# Fitting a minibinder to a Gp6-like connector protein

The starting design is a helical minibinder of 64 residues that lays its first two helices against the Gp6-like head-tail connector protein from Intestinimonas. All structures and binding effects here come from computer modelling, not measurement.

Target sequence: MKLSEILVSDVAEYVREEGDEPLLPHILDAARRYVLDYTGLSAEEADGHADLSIAALAVCADLYDRRTTAITGTIIAENPVVAQILGAHAVNLL

Starting design: RRSLFREAIKFAEKILEYKYEYGLSSEDLSEMASIMFEFLENGGSEDDADAFLDDAIEEFLKKR

The two are predicted to dock like this:
């Protein structure tokens, strides 16, 4: 699955949301932007790496638990799957 | 209401262990994730997912 192909229903299934949650589309949008900003990849480049969609959904789950679209630095520190996947694809400054 | 992404998170952890252990590239990581999504999207059993991933890693090691 590509990062751009994630549906709001995919997020809802992952976080086990059974009703319509109006924040979910915004959460998904924020998670996608976070992945792109962190890795430095274009949307097209990120779509070539299916594991980035896994990272985006993990970010979605964290934002959903907080009921926010504001991403903090603690997502990476508290989520090793996100940290390792995004770190593997980041445009390295070193 | 089965979530593909719950299994994908489990796979990400397993794939990262293999990446560390065998020195797989980030492209190998991405391809293993893609193969897994195809397996699940085509109706693959979640119970068989671990064995499927092990077979995929063996194929990557052969190509190195």
């Amino acid at each position: 699955m590509k990062l751009s192909e994630i549906l709001v229903s995919d997020v809802a299934e992952y976080v086990r949301e059974e009703g319509d949650e109006p924040l979910l589309p915004h959460i998904l949008d924020a998670a996608r932007r976070y992945v792109l900003d962190y890795t430095g990849l274009s949307a097209e480049e990120a779509d070539g790496h299916a594991d980035l969609s896994i990272a985006a959904l993990a970010v979605c789950a964290d934002l959903y638990d907080r009921r926010t679209t504001a991403i903090t630095g603690t997502i990476i520190a508290e989520n090793p799957v996100v940290a390792q996947i995004l770190g593997a694809h980041a445009v390295n400054l070193l | 209401r089965r979530s593909l992404f719950r299994e994908a998170i489990k796979f990400a952890e397993k794939i990262l262990e293999y990446k560390y252990e065998y020195g797989l590239s980030s492209e190998d990581l991405s391809e293993m994730a893609s193969i897994m999504f195809e397996f699940l999207e085509n109706g693959g059993s979640e119970d068989d997912a671990d064995a499927f991933l092990d077979d995929a890693i063996e194929e990557f090691l052969k190509k190195r």

On binder helix 1, Phe5, Ala8 and Ile9 cover a hydrophobic patch around target Tyr14, Ile54 and Leu57, while binder Glu13 and Leu16 reach target Val81 and Gln84. Helix 2 runs from target Ala88 past Asp51 to Met1. Each step mutates the best binder so far, called the parent.

## The two contact helices

Binder Ala8 rests on target Ile54, and binder Ser30 hydrogen-bonds to target His49. What happens with A8E and S30N? The pair is predicted to weaken binding and is dropped. The variant has no reliable pose, but a charged glutamate probably sits poorly against isoleucine.

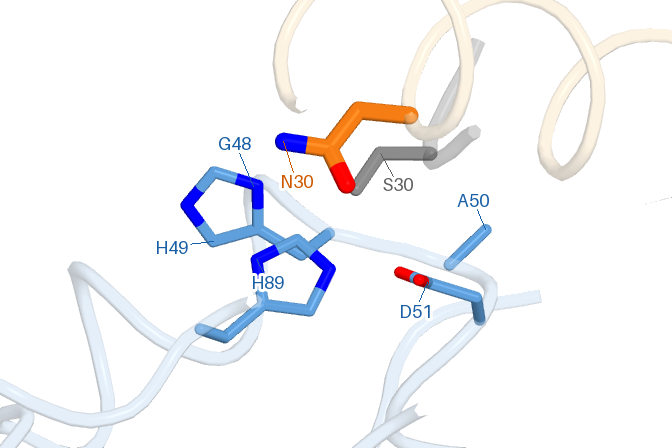
S30N near target His49 and Asp51, overlaid on the parent's pose, with the old side chain gray, the new one orange and target residues blue. Here and below, any dashes link polar atoms that lie close in one sampled model; some don't hold up in repeat predictions, and the text doesn't count them.

Binder Phe5 nestles among target Met1, Asp10, Tyr14 and Leu57. Does adding a hydroxyl through F5Y matter? Predicted binding is about the same, and the parent stays. Keeping the aromatic ring may be enough, though its placement is uncertain.

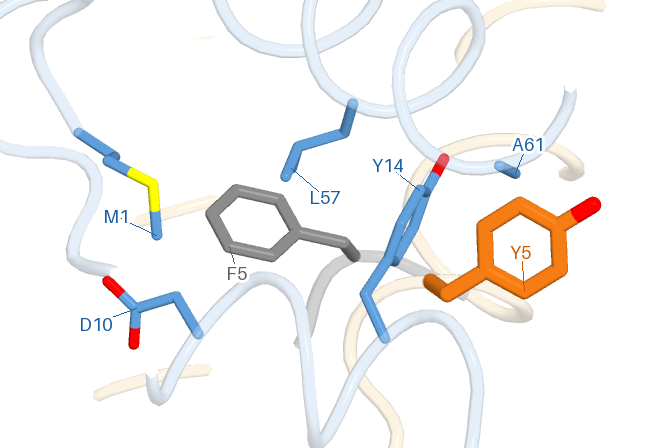
F5Y among target Met1, Asp10, Tyr14 and Leu57.

On helix 2, Ser26 touches target Ala88 and binder Leu29 lies against target Asp51. How do S26K and L29F fare? They are predicted to strengthen binding, and both carry forward. Lys26 still meets target Ala88, while binder Phe29 now lies on target Gln84 and Ile85. That surface plausibly suits a hydrophobic side chain better than aspartate does, but contacts also shift elsewhere and neither mutation is tested alone.

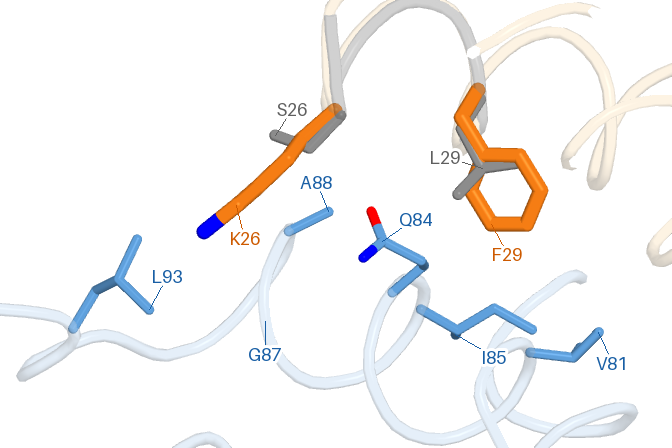
S26K and L29F near target Gln84, Ile85 and Ala88, with the old binder overlaid on the new pose.

In this parent, Phe5 also reaches target Ser53, and binder Glu38 leans on target Ala50. What if F5Y comes with E38K? Binding is predicted to weaken, so neither is kept. No dependable pose emerges, but F5Y made little difference in the earlier parent, which casts suspicion on the charge reversal.

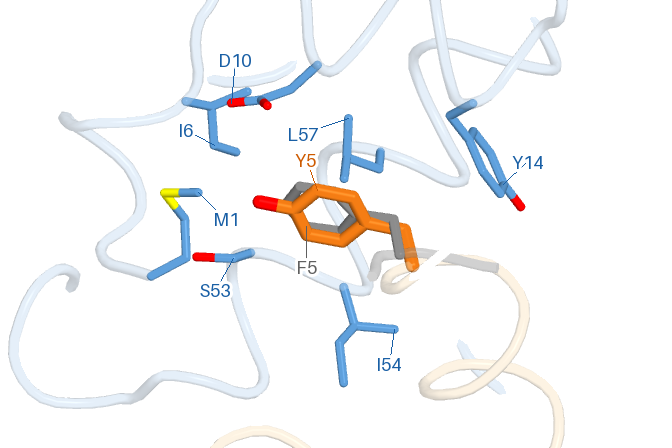
F5Y beside target Tyr14, Ser53 and Leu57.

Binder Arg6 hydrogen-bonds to the backbone of target Glu13 and Tyr14, close to the like-charged target Arg16. The binder's own Glu13 touches target Val81. What comes of making both hydrophobic with R6L and E13V? This is predicted to weaken binding, and the parent stands. The geometry is unresolved, but leucine cannot make arginine's side-chain hydrogen bonds, a loss that may outweigh any relief from repulsion.

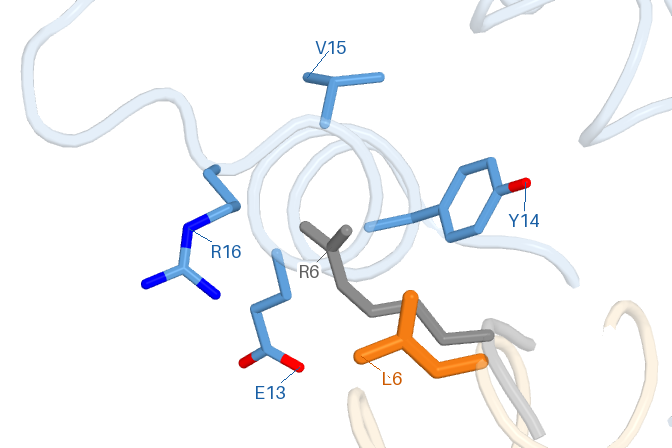
R6L beside target Glu13, Tyr14 and Arg16.

Binder Phe5 and Ala8 cover the patch around target Tyr14, Ile54 and Leu57. How does it respond to F5Q and A8E? The mutations are predicted to weaken binding greatly and are discarded. The model cannot place this variant with confidence; a likely cause is the cost of stripping water from polar groups against a largely nonpolar surface.

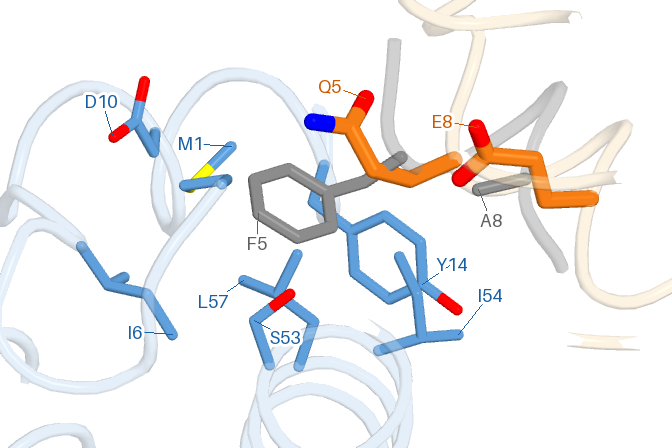
F5Q and A8E near target Tyr14, Ile54 and Leu57.

Binder Ile9 touches target Tyr14 and Ile54, and binder Phe37 covers target Met1, Ala50 and Ile54. Binder Ser30 and Ser34 now hydrogen-bond to target Asp51, the former also to target His89. What do I9N, S30K, S34H and F37I do together? Predicted binding weakens sharply, leaving the parent in place. With no trustworthy pose the cause is open, though asparagine offers less hydrophobic surface and bulky replacements may disrupt the serines' bonds.

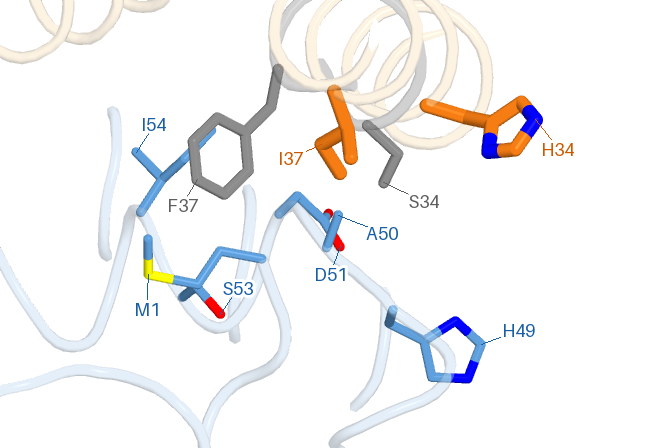
F37I and S34H near target Met1, Ala50, Asp51 and Ile54, overlaid on the parent's pose.

## The edges of the interface

Binder Arg1 grazes target Glu13, binder Arg6 bonds to the nearby target backbone, and binder Leu16 lies on target Pro80, Val81 and Gln84. Where do R1K, R6F and L16N lead? A large weakening of binding is predicted, and all three are set aside. The pose is uncertain, but losing hydrogen bonds at one end of helix 1 and hydrophobic contact toward the other could explain it.

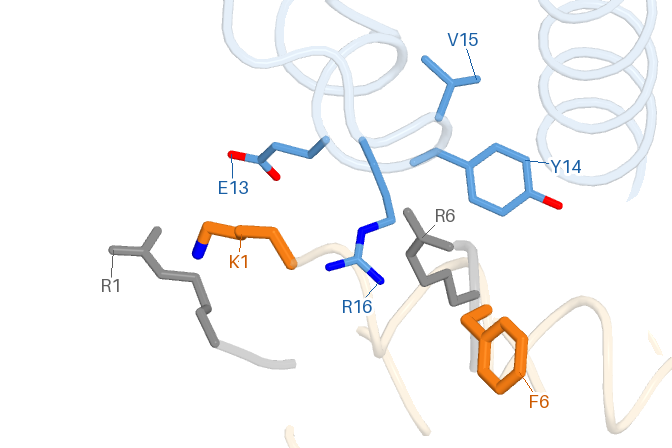
R6F and R1K near target Glu13, Tyr14 and Arg16.

Binder Ser3 touches target Glu13 from the opening loop, while binder Phe37 sits on target Met1, Ala50 and Ile54. What about S3G and F37M? Together they are predicted to strengthen binding, giving a new parent. The Gly3 backbone hydrogen-bonds to target Glu13, which also gains a salt bridge with binder Arg6. Binder Met37 keeps the ring's partners, though binder Ile9 leaves target Ile54. Glycine may let the loop settle closer, but flexible methionine could contribute too.

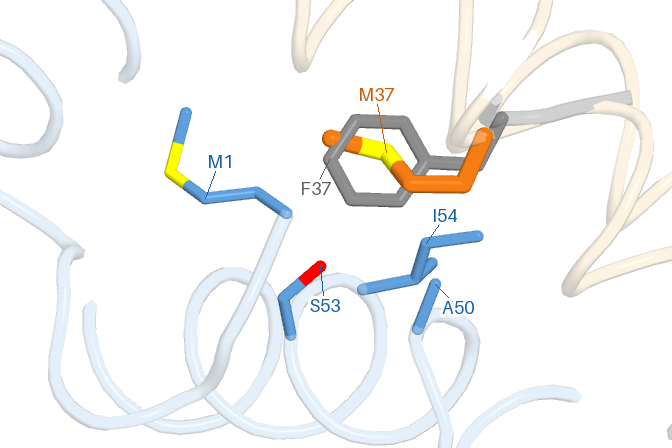
F37M beside target Met1, Ala50 and Ile54.

Binder Lys26 meets target Ala88. Binder Glu41 touches target Met1 and hydrogen-bonds to its backbone, near the like-charged target Glu5. How do K26H and E41V change things? They are predicted to weaken binding and are not retained. Binder His26 gains a hydrogen bond to target Gln84, while binder Val41 touches target Met1 without bonding to it. That lost bond may be the cost, although binder Glu38 picks up a similar one, so the contacts give no clear explanation.

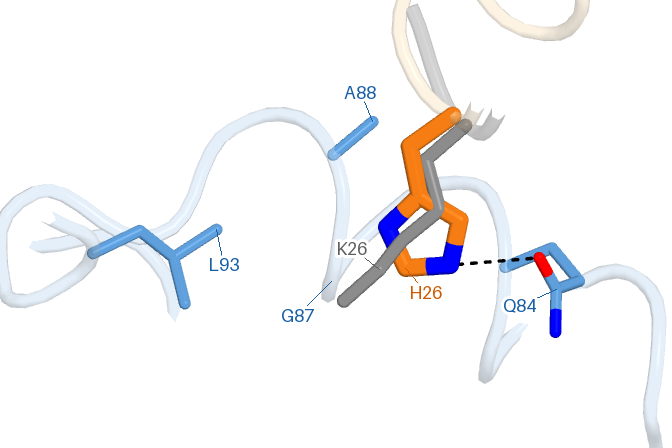
K26H near target Gln84, Gly87 and Ala88.

Binder Leu16 rests on target Pro80, Val81 and Gln84, whereas binder Glu27, Ile35 and Arg64 have no lasting target partners. What follows from L16I, E27Q, I35R and R64Q? Binding is predicted to strengthen, and all four enter the parent. Ile16 keeps the same neighbours, the other three still make no regular contact, and binder Lys19 gains a hydrogen bond to target Gln84. That bond may help, but no single mutation can take the credit.

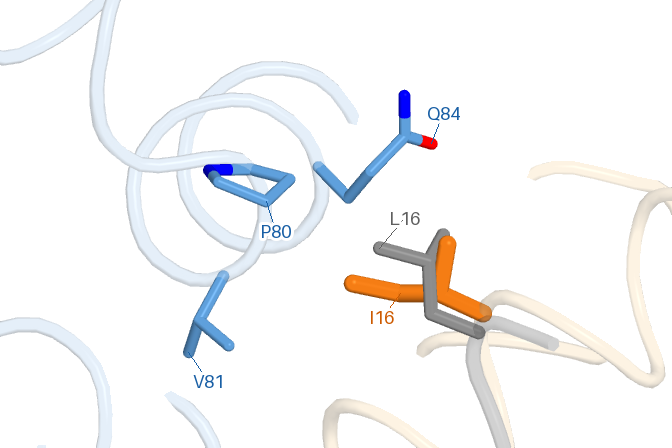
L16I against target Pro80, Val81 and Gln84.

## Around target Ile54

Binder Ile9 now touches target Tyr14 and Ala58, while Phe52 and Lys62 on binder helix 3 lack steady contact with the target. What is the effect of I9F, F52L and K62A? The set is predicted to strengthen binding and is carried forward. Phe9 spans target Ile54, Ala58, Asn79 and Val81, although binder Lys19 loses its new hydrogen bond. The ring probably fills this mostly nonpolar space more fully; the helix 3 mutations make no stable contacts but could act indirectly.

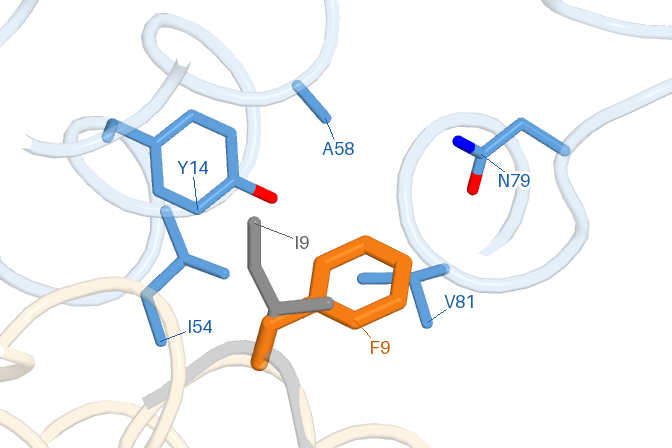
I9F among target Tyr14, Ile54, Ala58, Asn79 and Val81.

Binder Phe5 still sits by target Tyr14 and Leu57, and binder Ala8 on target Ile54. How does the design take F5P and A8T? They are predicted to weaken binding severely, and the parent is unchanged. There is no firm pose to inspect, but proline removes the aromatic ring and branched threonine suits a helix less well than alanine, so both packing and helix shape may suffer.

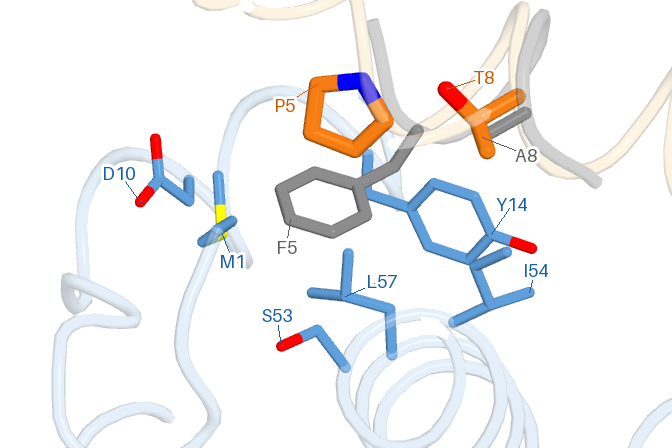
F5P and A8T near target Tyr14, Ile54 and Leu57.

Binder Glu38 lies against target Ala50. What does E38N do alone? It is predicted to weaken binding, so glutamate stays. The shorter Asn38 only brushes target Met1 and Ala50. Reach may matter, and since the variant with a long lysine here also lost ground, so may negative charge.

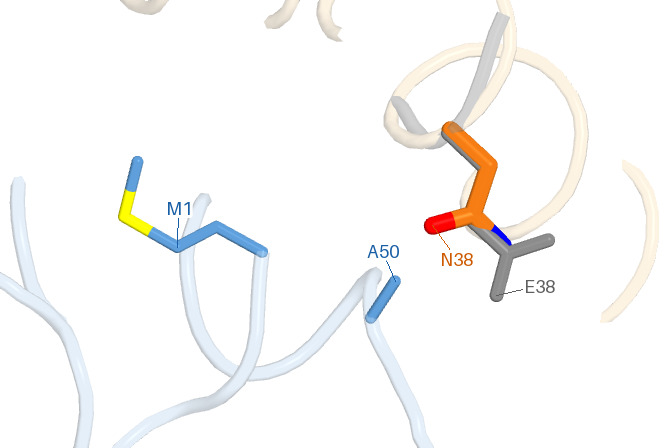
E38N beside target Met1 and Ala50.

Binder Phe5 and Phe9 cover the target from Met1 across to Val81. Binder Tyr20 skims target Gln84, and binder Gln27 now hydrogen-bonds to the backbone of target Ala88. What results from F5M, F9W, Y20L and Q27Y? Predicted binding is far weaker, and none is kept. Binder Met5 trades target Asp10 for Ile54, and binder Trp9 keeps the same partners. On the binder, Leu20 loses touch and Tyr27 meets target Ala88 without the hydrogen bond. Much contact survives, so the size of the loss is hard to explain; the fit at positions 5 and 9 may be poorer.

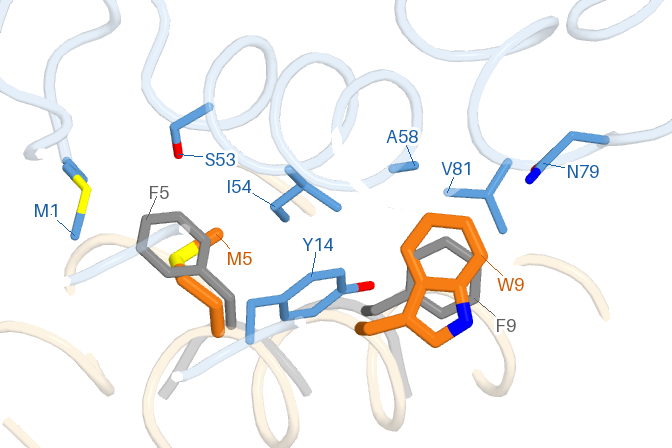
F5M and F9W near target Tyr14, Ile54, Ala58 and Val81.

## Around target Val81

Binder Glu13 and Ile16 both touch target Val81, and binder Arg1 makes glancing contact with target Glu13. How do R1F, E13M and I16M turn out? They are predicted to weaken binding markedly and are dropped. Binder Phe1 and Met13 keep the old contacts, but Met16 holds only target Pro80 and Gln84, and binder Ala12 also leaves target Val81. Less cover on that valine may contribute, though it hardly accounts for the whole effect.

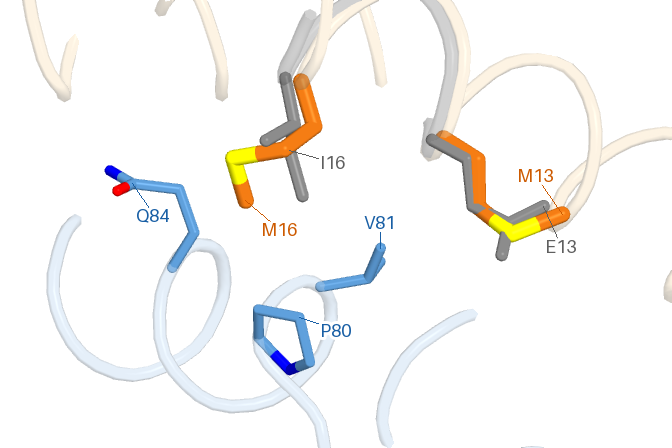
I16M and E13M near target Pro80, Val81 and Gln84.

Binder Ile16 contacts target Pro80, Val81 and Gln84. What happens when I16L restores the original residue? The mutation is predicted to strengthen binding and is kept. Leucine has the same partners, and binder Ala12 again loses target Val81, so the contacts do not explain the gain. Leucine's greater preference for helices might, and the earlier step containing L16I may have owed its gain to the accompanying mutations.

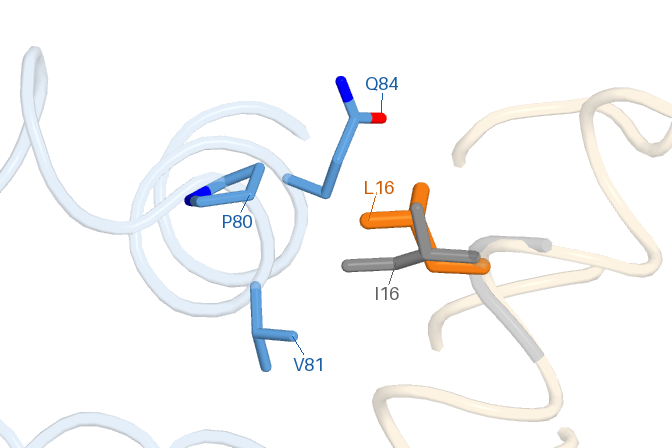
I16L against target Pro80, Val81 and Gln84.

## The whole interface

This variant is the best overall, with a confidently modelled interface and far stronger predicted binding than the start. It carries S3G, I9F, S26K, E27Q, L29F, I35R, F37M, F52L, K62A and R64Q.

Final design: RRGLFREAFKFAEKILEYKYEYGLSKQDFSEMASRMMEFLENGGSEDDADALLDDAIEEFLAKQ

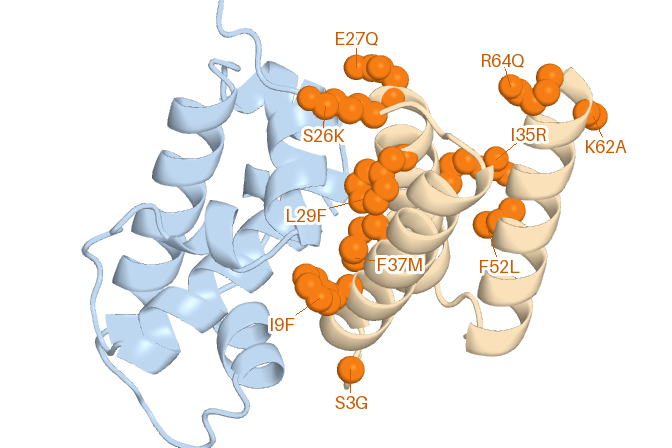
The final complex, with the target pale blue, the binder pale orange and side chains that differ from the start as orange spheres.

The predictions favor a hydrophobic stripe on binder helix 1: an aromatic ring at position 5 against target Tyr14 and Leu57, a small alanine at 8 on target Ile54, phenylalanine at 9 between target Ile54 and Val81, and leucine at 16 by target Pro80. On helix 2, Phe29 and Met37 extend the nonpolar contact.

Around that stripe, they favor polar groups with specific partners: the binder's Gly3 backbone and Arg6 for target Glu13, serines at 30 and 34 for target Asp51, and glutamates at 38 and 41 by target Ala50 and Met1.

They disfavor glutamine or proline at binder position 5, larger polar residues at 8, giving up glutamate at 38, and replacing side chains that hydrogen-bond to the target backbone. Most of these preferences are inferred from grouped mutations; those for binder Leu16 and Glu38 have the most direct support.